Biochemist: The target is a DUF2281 domain-containing protein from Gammaproteobacteria.

Target sequence: MGVKSVSLQDKKSIIIDFLKKCNLYSDQKLLDYERRMNHASEHEGGELLQKKHDWTSYRDFNRYTIEELSGDELDDWL

Starting minibinder: EKRLDEFFSALEELGSAFSDEIAKGDDDDDDYESLMKAYERFDEVYESLVREESSSSSSSNSPSSVLLFILGRAVQPASPIFESILRR

Predicted starting complex, target first:
């Protein structure tokens, strides 16, 4: 059989789909932490706030990466 | 490269495992076996590629190293995802 590598379009689609799934999960966690923060004591609130910041940073980075892949700036790198 | 094809296959499997967990509603608190297997396979292939890039000596412009950098950055904050899965 012939040698068949993953095409550029497939590489972009696979990575973008993965990051979108990660962000869907991140959005669910962020909503959960917001709800928990509304009922948390001051001690628990600090930990929950840190978790919320971590998930937000992750989501924002993934969103940025998706935008980069949707363009053509990384095409030579793939 | 065969490793690169394997890497994308493992990434698709990991993504599918995440979709399955999302569909389950995340209130199932101890059924992560499929996700853990997909992660272990992905981690194995990823580490193999990282090792290969380090051994390639001065391969600074390799497409594989850029891909690893991009995905490494996307997985670097994955601590929240994998900590949640691994129970902190």
């Amino acid at each position: 059989m012939g040698v068949k590598s993953v095409s550029l379009q497939d590489k972009k689609s696979i990575i973008i789909d993965f990051l979108k799934k990660c962000n869907l999960y991140s959005d669910q966690k962020l909503l959960d932490y917001e709800r928990r923060m509304n009922h948390a004591s001051e001690h628990e609130g600090g930990e929950l706030l840190q978790k919320k910041h971590d998930w937000t940073s992750y989501r924002d980075f993934n969103r940025y990466t998706i935008e980069e892949l949707s363009g053509d700036e990384l095409d030579d790198w793939l | 490269e065969k490793r690169l094809d394997e890497f994308f296959s493992a990434l698709e499997e990991l993504g599918s495992a995440f979709s399955d967990e999302i569909a389950k509603g995340d209130d199932d608190d101890d059924d992560y076996e499929s996700l853990m297997k997909a992660y272990e396979r992905f981690d194995e292939v990823y580490e193999s590629l990282v090792r290969e890039e380090s051994s390639s000596s001065s391969s600074s412009n390799s497409p594989s190293s850029v891909l690893l950098f991009i995905l490494g950055r996307a997985v670097q904050p994955a601590s929240p995802i994998f900590e949640s899965i691994l129970r902190r």

Structural biologist: Every structure and effect described here is a computer prediction, not a measurement.

Biochemist: The first round is Leu11→Phe, in the binder's helix 1. What happens?

Structural biologist: The design is predicted to bind more weakly, so leucine stays. Leu11 rests against the target's Ile14, Ile15 and Phe18, whereas the variant cannot be placed reliably. A rigid ring may be too bulky for that hydrophobic spot.

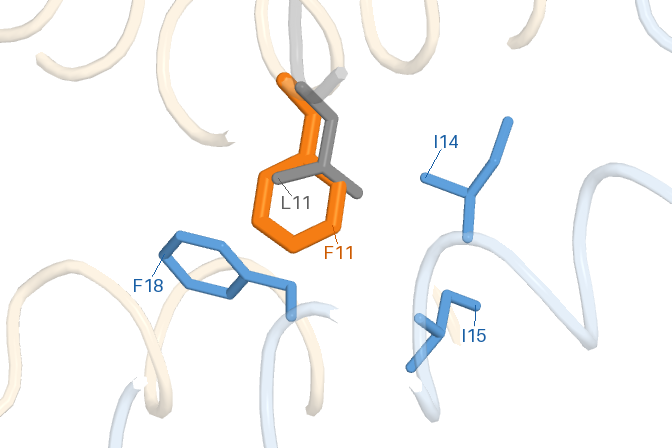
Leu11→Phe beside target Ile14, Ile15 and Phe18, with the old side chain gray, the new one orange and target residues blue. In every panel, a dashed line is a polar contact in that particular model; only those that persist from model to model count as bonds in the text.

Biochemist: What about Ala74→Phe, in helix 3?

Structural biologist: It ranks about the same and is not adopted. Alanine only grazes the target's Leu19, Tyr58 and Asn62, while the ring reaches target Thr65 and Leu74. There seems to be room here, but little reward for filling it.

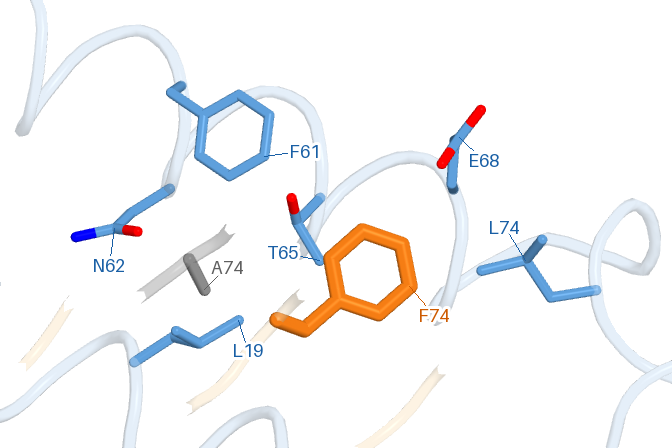
Ala74→Phe with target Leu19, Phe61, Asn62, Thr65, Glu68 and Leu74.

Biochemist: And Pro80→Ile, further along that helix?

Structural biologist: That is predicted to strengthen binding, and it gives us a new working design. Proline lies against target Asp54 and Trp55, and isoleucine against Trp55 and Tyr58. The pose shifts too, and binder Arg73 gains a hydrogen bond to target Thr65 and a salt bridge to Glu68. Isoleucine plausibly suits the two aromatic rings, and it restores a backbone NH to the helix.

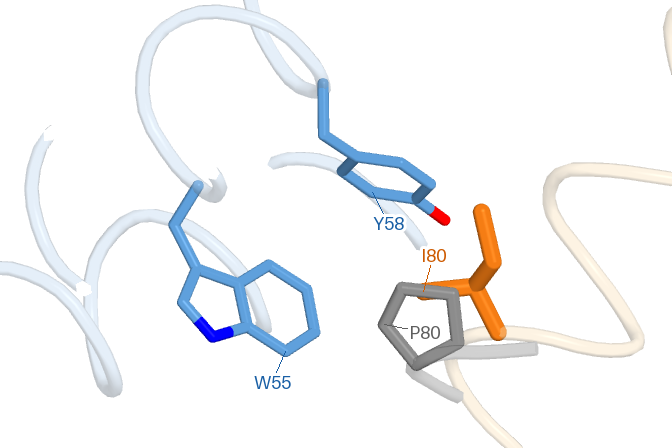
Pro80→Ile near target Trp55 and Tyr58, with the old binder laid onto the new pose.

Biochemist: How does Phe8→Ser fare, in helix 1?

Structural biologist: It ranks far lower, and phenylalanine is retained. The ring spans the target's Val6, Lys11, Ile14 and Ile15, and with serine no dependable pose emerges. A small polar group presumably leaves that largely hydrophobic patch uncovered.

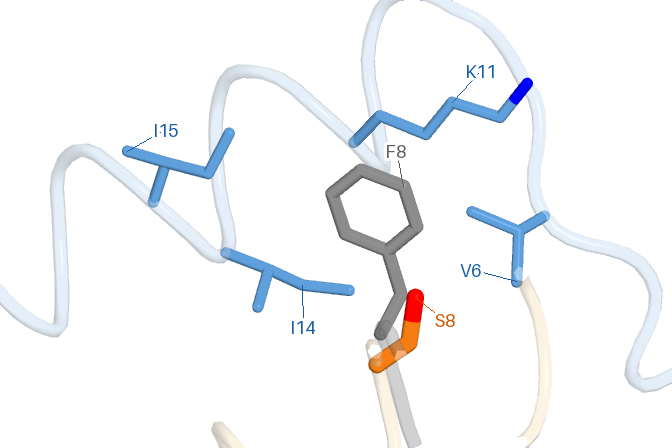
Phe8→Ser with target Val6, Lys11, Ile14 and Ile15.

Biochemist: What does Ser84→Asp do in helix 3?

Structural biologist: The predicted effect is positive, so it joins the working design. Like serine, aspartate hydrogen-bonds to target Tyr25 and sits against Tyr25 and Trp55. It also forms a salt bridge with target Lys29, and that added charge pairing is the likely benefit.

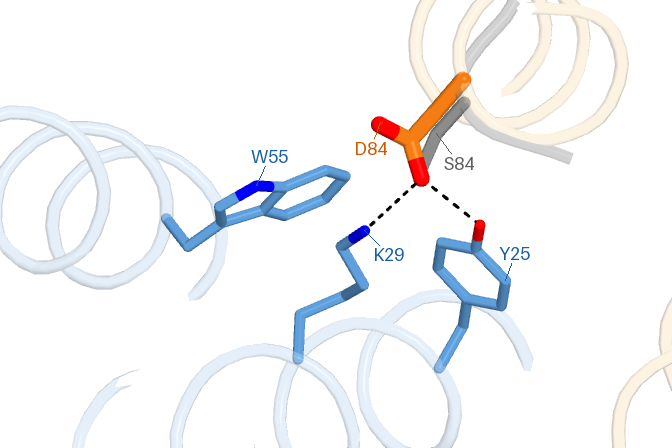
Ser84→Asp with target Tyr25, Lys29 and Trp55.

Biochemist: Then Pro77→Ala, in the same helix?

Structural biologist: This version is predicted to bind more tightly, and we carry it forward. Alanine gives up proline's contacts with target Leu19 and Asn62, but keeps both the packing and the backbone hydrogen bond with Tyr58. Elsewhere, binder Ser64 gains a hydrogen bond to the backbone of target Trp77, and binder Ile70 meets target Leu69. Since position 77 itself touches less, I suspect the gain comes from a more regular helix.

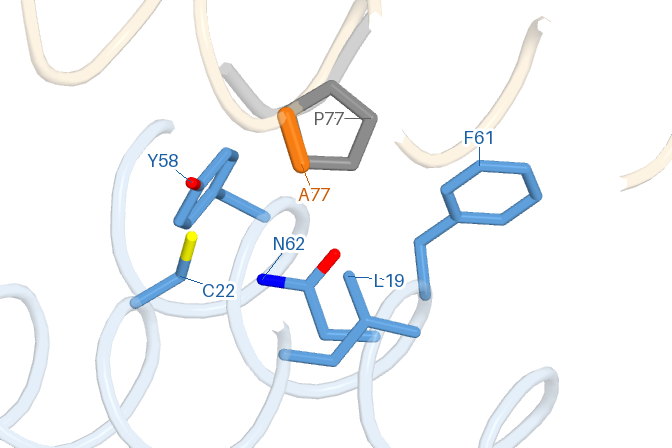
Pro77→Ala with target Leu19, Cys22, Tyr58, Phe61 and Asn62.

Biochemist: And Ala77→Ser at that position?

Structural biologist: The ranking is essentially unchanged, so alanine remains. Serine preserves both interactions with target Tyr58 and adds a hydrogen bond to Asn62. That bond may only repay the cost of taking the hydroxyl out of water.

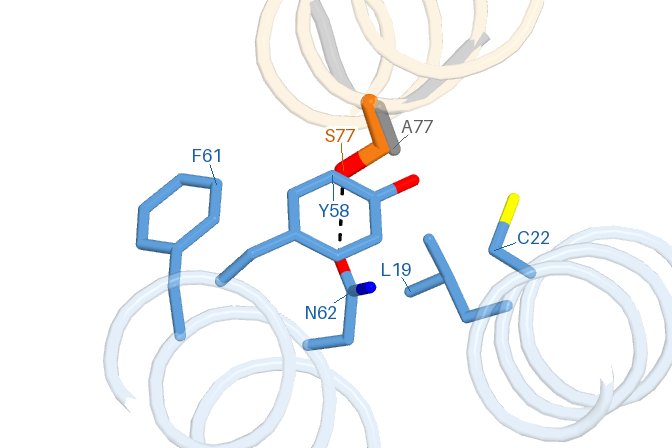
Ala77→Ser with target Leu19, Cys22, Tyr58, Phe61 and Asn62.

Biochemist: What comes of Phe18→Gln + Ala77→Lys?

Structural biologist: The pair is much less likely to bind, by the model, and is discarded. Binder Phe18, in helix 1, normally meets the target's own Phe18 and Cys22, and Ala77 nestles against target Tyr58. The variant has no trustworthy placement. Losing the ring could be responsible, as could crowding in a long charged chain, and this round cannot separate them.

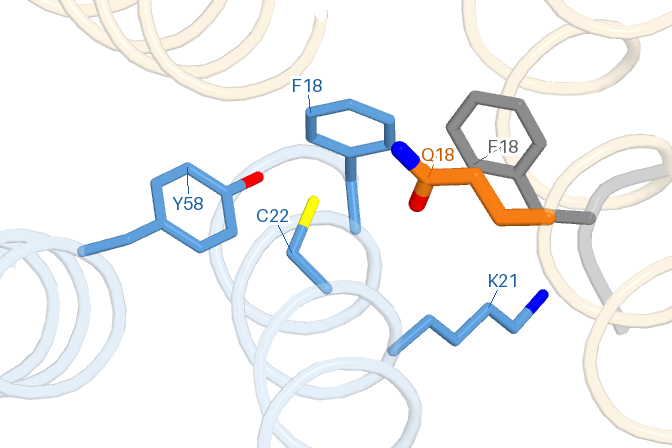
Binder Phe18→Gln with target Phe18, Lys21, Cys22 and Tyr58.

Biochemist: Next is Ala74→Phe + Arg88→Asp, the latter at the binder's C-terminus.

Structural biologist: Predicted binding hardly moves, and neither edit is taken up. Ala74 now just brushes target Phe18, while the ring lies against Ile15 and Thr65. Arg88 skims target Tyr25, and aspartate finds no lasting partner. Other contacts come and go, with no evident net benefit.

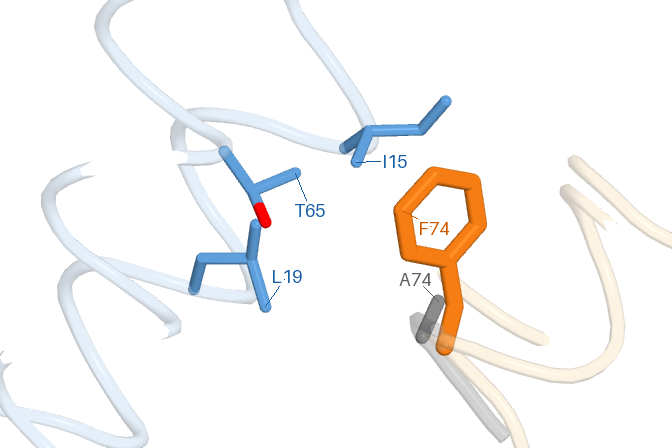
Ala74→Phe with target Ile15, Leu19 and Thr65.

Biochemist: What about Glu12→Tyr, in helix 1?

Structural biologist: It ranks level with the working design, which stands. Both side chains lean on target Ile14, so the ring finds no additional partner.

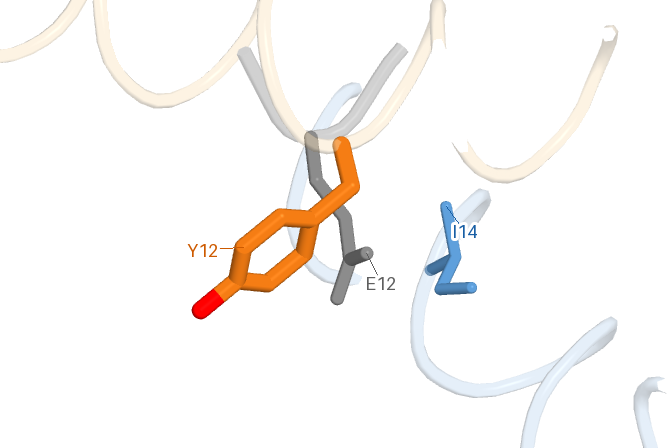
Glu12→Tyr beside target Ile14.

Biochemist: And Ile81→Met, in helix 3?

Structural biologist: There is no appreciable predicted effect, and isoleucine stays. It touches target Cys22, Tyr25, Trp55 and Tyr58, while methionine holds only the first two. Apparently a hydrophobic residue here need not reach all four.

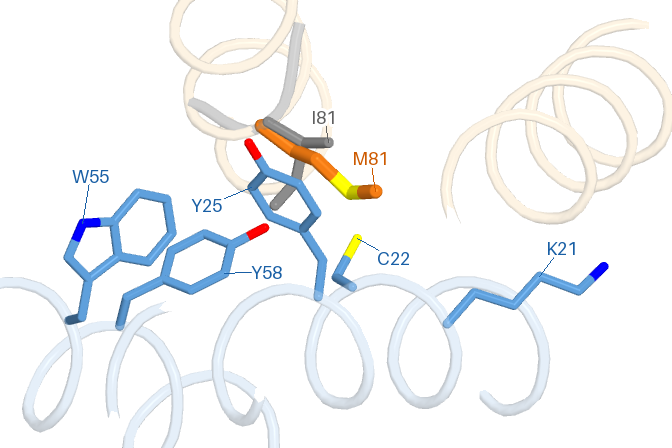
Ile81→Met with target Lys21, Cys22, Tyr25, Trp55 and Tyr58.

Biochemist: How does Ala77→Gly compare?

Structural biologist: It is predicted to weaken binding, so we keep alanine. The backbone hydrogen bond to target Tyr58 survives, but the packing against that ring disappears with the methyl group. Glycine also tends to loosen helices. With the earlier variants, this suggests a small side chain compatible with a helix is preferred.

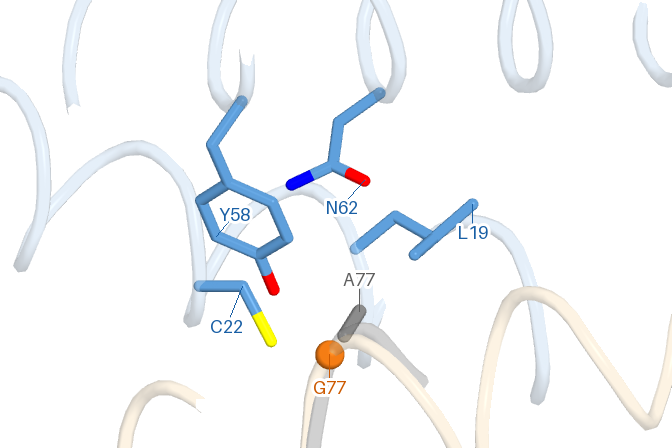
Ala77→Gly with target Leu19, Cys22, Tyr58 and Asn62.

Biochemist: What does Leu67→Ile do, earlier in helix 3?

Structural biologist: The predicted effect is negative, and leucine remains. Leucine contacts target Leu78, and isoleucine contacts both Trp77 and Leu78. Binder Ser64 loses its hydrogen bond and Ile70 its contact with target Leu69, but both also vanish in neutral rounds. The contacts therefore give no clear explanation, although branching near the backbone may suit the helix less well.

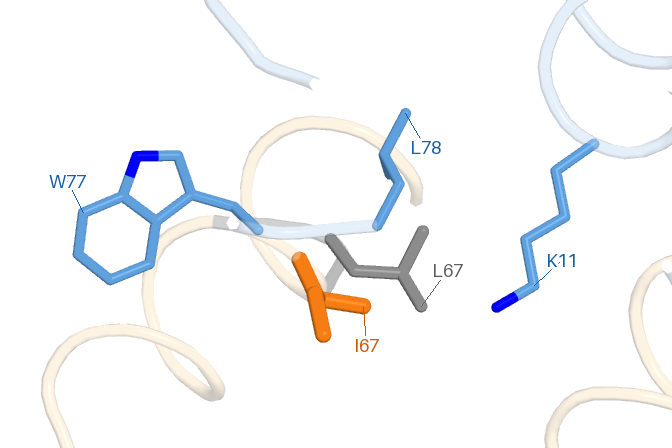
Leu67→Ile with target Lys11, Trp77 and Leu78.

Biochemist: And Leu14→Ala + Ser19→Gln, both in helix 1?

Structural biologist: Together they rank lower and are dropped. Leu14 presses against target Phe18, which alanine scarcely reaches. Serine and glutamine at 19 both have only glancing contact with target Lys21. Reduced cover of Phe18 is a plausible cause, but neither edit is tested alone.

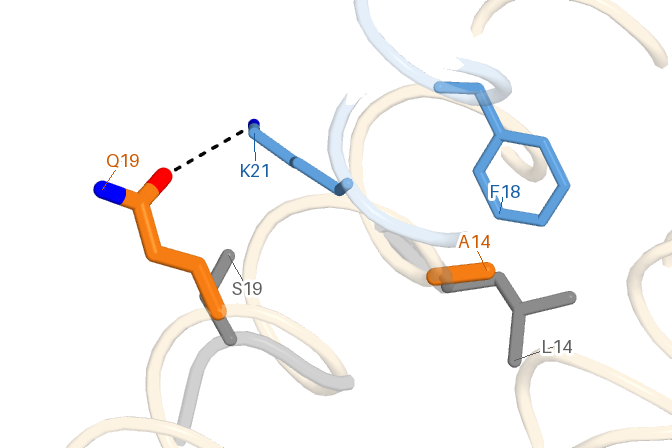
Leu14→Ala + Ser19→Gln with target Phe18 and Lys21.

Biochemist: What happens with Phe8→Tyr?

Structural biologist: The design is less likely to bind, by the model, so phenylalanine stays. Tyrosine still meets target Lys11, Ile14 and Ile15 but loses Val6. Binder Asp5 also loses its packing against Val6 and its hydrogen bond to that residue's backbone. Taken with the serine result, this suggests the site prefers a large side chain without a polar tip.

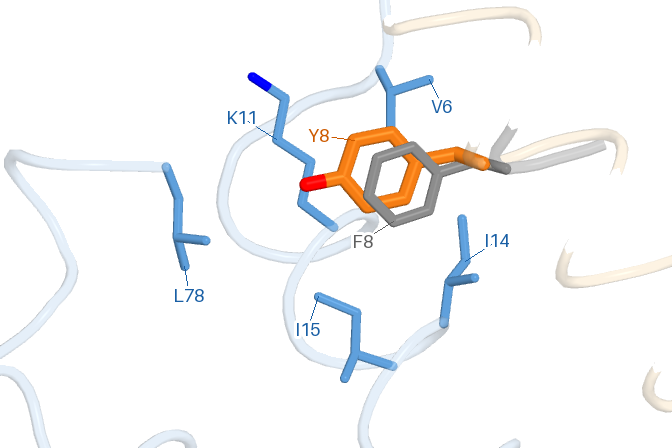
Phe8→Tyr with target Val6, Lys11, Ile14, Ile15 and Leu78.

Biochemist: How about Val66→Lys + Ile81→Val, both in helix 3?

Structural biologist: The combination is predicted to bind more tightly and becomes the working design. Lysine lies against target Trp77 as Val66 did, and its long hydrocarbon stem can suit an indole ring. Val81 keeps target Cys22, Tyr25 and Tyr58 but lets go of Trp55. Although Ser64 loses its hydrogen bond, binder Phe69 and Ile70 now pack against target Trp77, and binder Leu67 makes a backbone-to-backbone hydrogen bond with it. That closer fit may explain the gain, though I can't credit either edit individually.

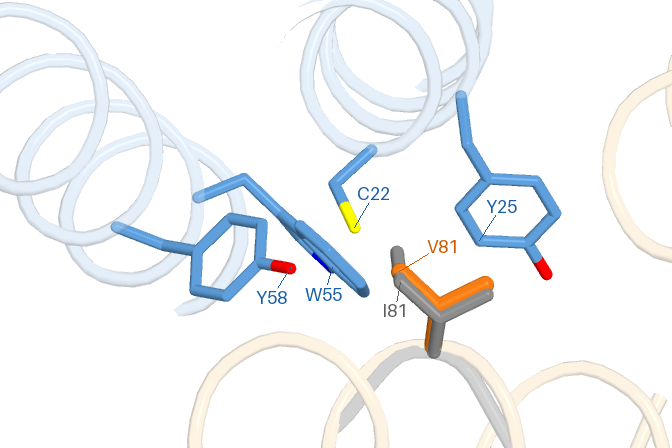
Ile81→Val with target Cys22, Tyr25, Trp55 and Tyr58.

Biochemist: And Ala78→Val, in that same helix?

Structural biologist: Predicted binding is much weaker, and alanine is retained. Both residues touch target Phe18, but the contacts of helix 1 rearrange. Binder Gly15 and Phe18 pick up target Lys21, binder Phe18 also reaches Tyr25, and binder Ile22 loses target Leu24. My inference is that the space fits only a methyl group, and valine disturbs its neighbors.

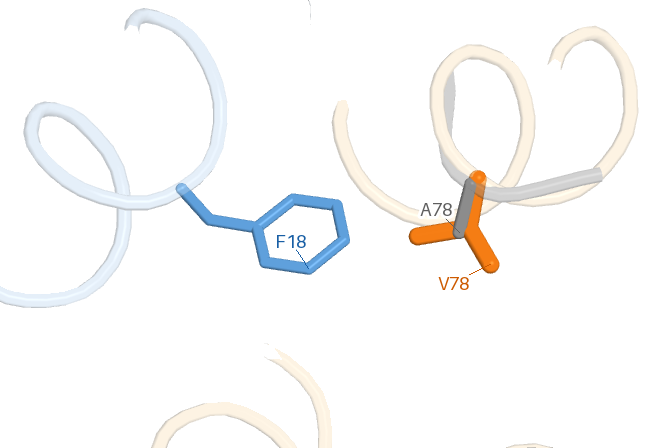
Ala78→Val beside target Phe18.

Biochemist: What is the effect of Arg73→Tyr, also in helix 3?

Structural biologist: It ranks much the same, so arginine stays. Tyrosine keeps the packing against target Phe61 and Thr65 but lacks the hydrogen bond to Thr65 and the salt bridge to Glu68. Either those polar links add little, or the ring compensates for them.

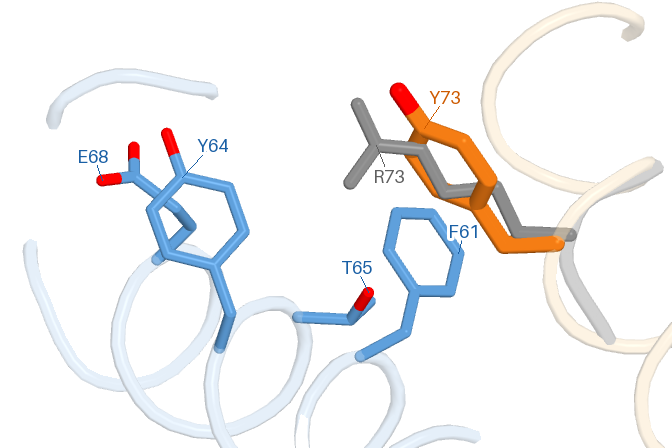
Arg73→Tyr with target Phe61, Tyr64, Thr65 and Glu68.

Biochemist: And Glu12→Arg, back in helix 1?

Structural biologist: The prediction is practically unchanged, and glutamate remains. Arginine rests on target Ile14 just as glutamate does. With tyrosine also neutral, this position seems to care little about charge.

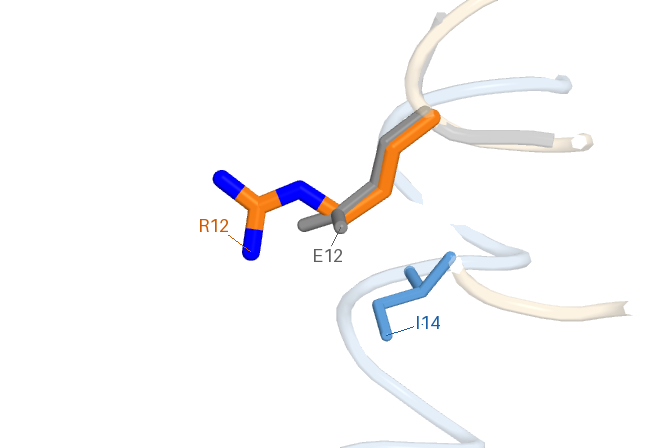
Glu12→Arg beside target Ile14.

Biochemist: Which design comes out best overall?

Structural biologist: The one carrying Val66→Lys + Pro77→Ala + Pro80→Ile + Ile81→Val + Ser84→Asp. It ranks far above the start, and its interface is predicted with confidence.

Final sequence: EKRLDEFFSALEELGSAFSDEIAKGDDDDDDYESLMKAYERFDEVYESLVREESSSSSSSNSPSSKLLFILGRAVQAASIVFEDILRR

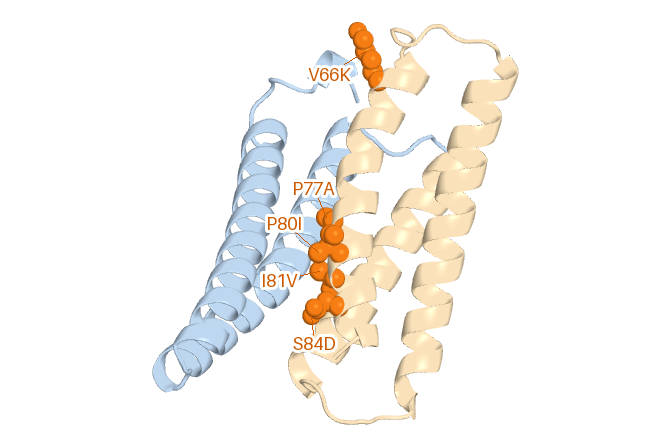
The whole final complex, with the target pale blue, the binder pale orange and side chains that differ from the start as orange spheres.

Biochemist: So what does this target want from a binder?

Structural biologist: The predictions favor two helices presenting well-fitted, mostly hydrophobic side chains. On binder helix 1, they favor phenylalanine at 8 and leucine at 11 over the target's patch around Ile14 and Ile15. Binder Leu14 and Phe18 cover target Phe18 and look worth keeping, though each is changed only as part of a pair.

On helix 3, they favor a small residue at 77, alanine or serine, against target Tyr58, and alanine at 78 against target Phe18. Isoleucine suits 80, beside target Trp55 and Tyr58, and a hydrophobic residue suits 81, beside Cys22 and Tyr25. Aspartate at 84 pairs with target Lys29. Binder Lys66, Leu67, Phe69 and Ile70 hold the target's end at Trp77 and Leu78, with Lys66 supported only together with Val81. Binder positions 12, 73 and 74 tolerate the alternatives tried.

The predictions argue against proline at 77 or 80, glycine at 77, isoleucine at 67, a hydroxyl-bearing side chain at 8, and extra bulk at 11 or 78.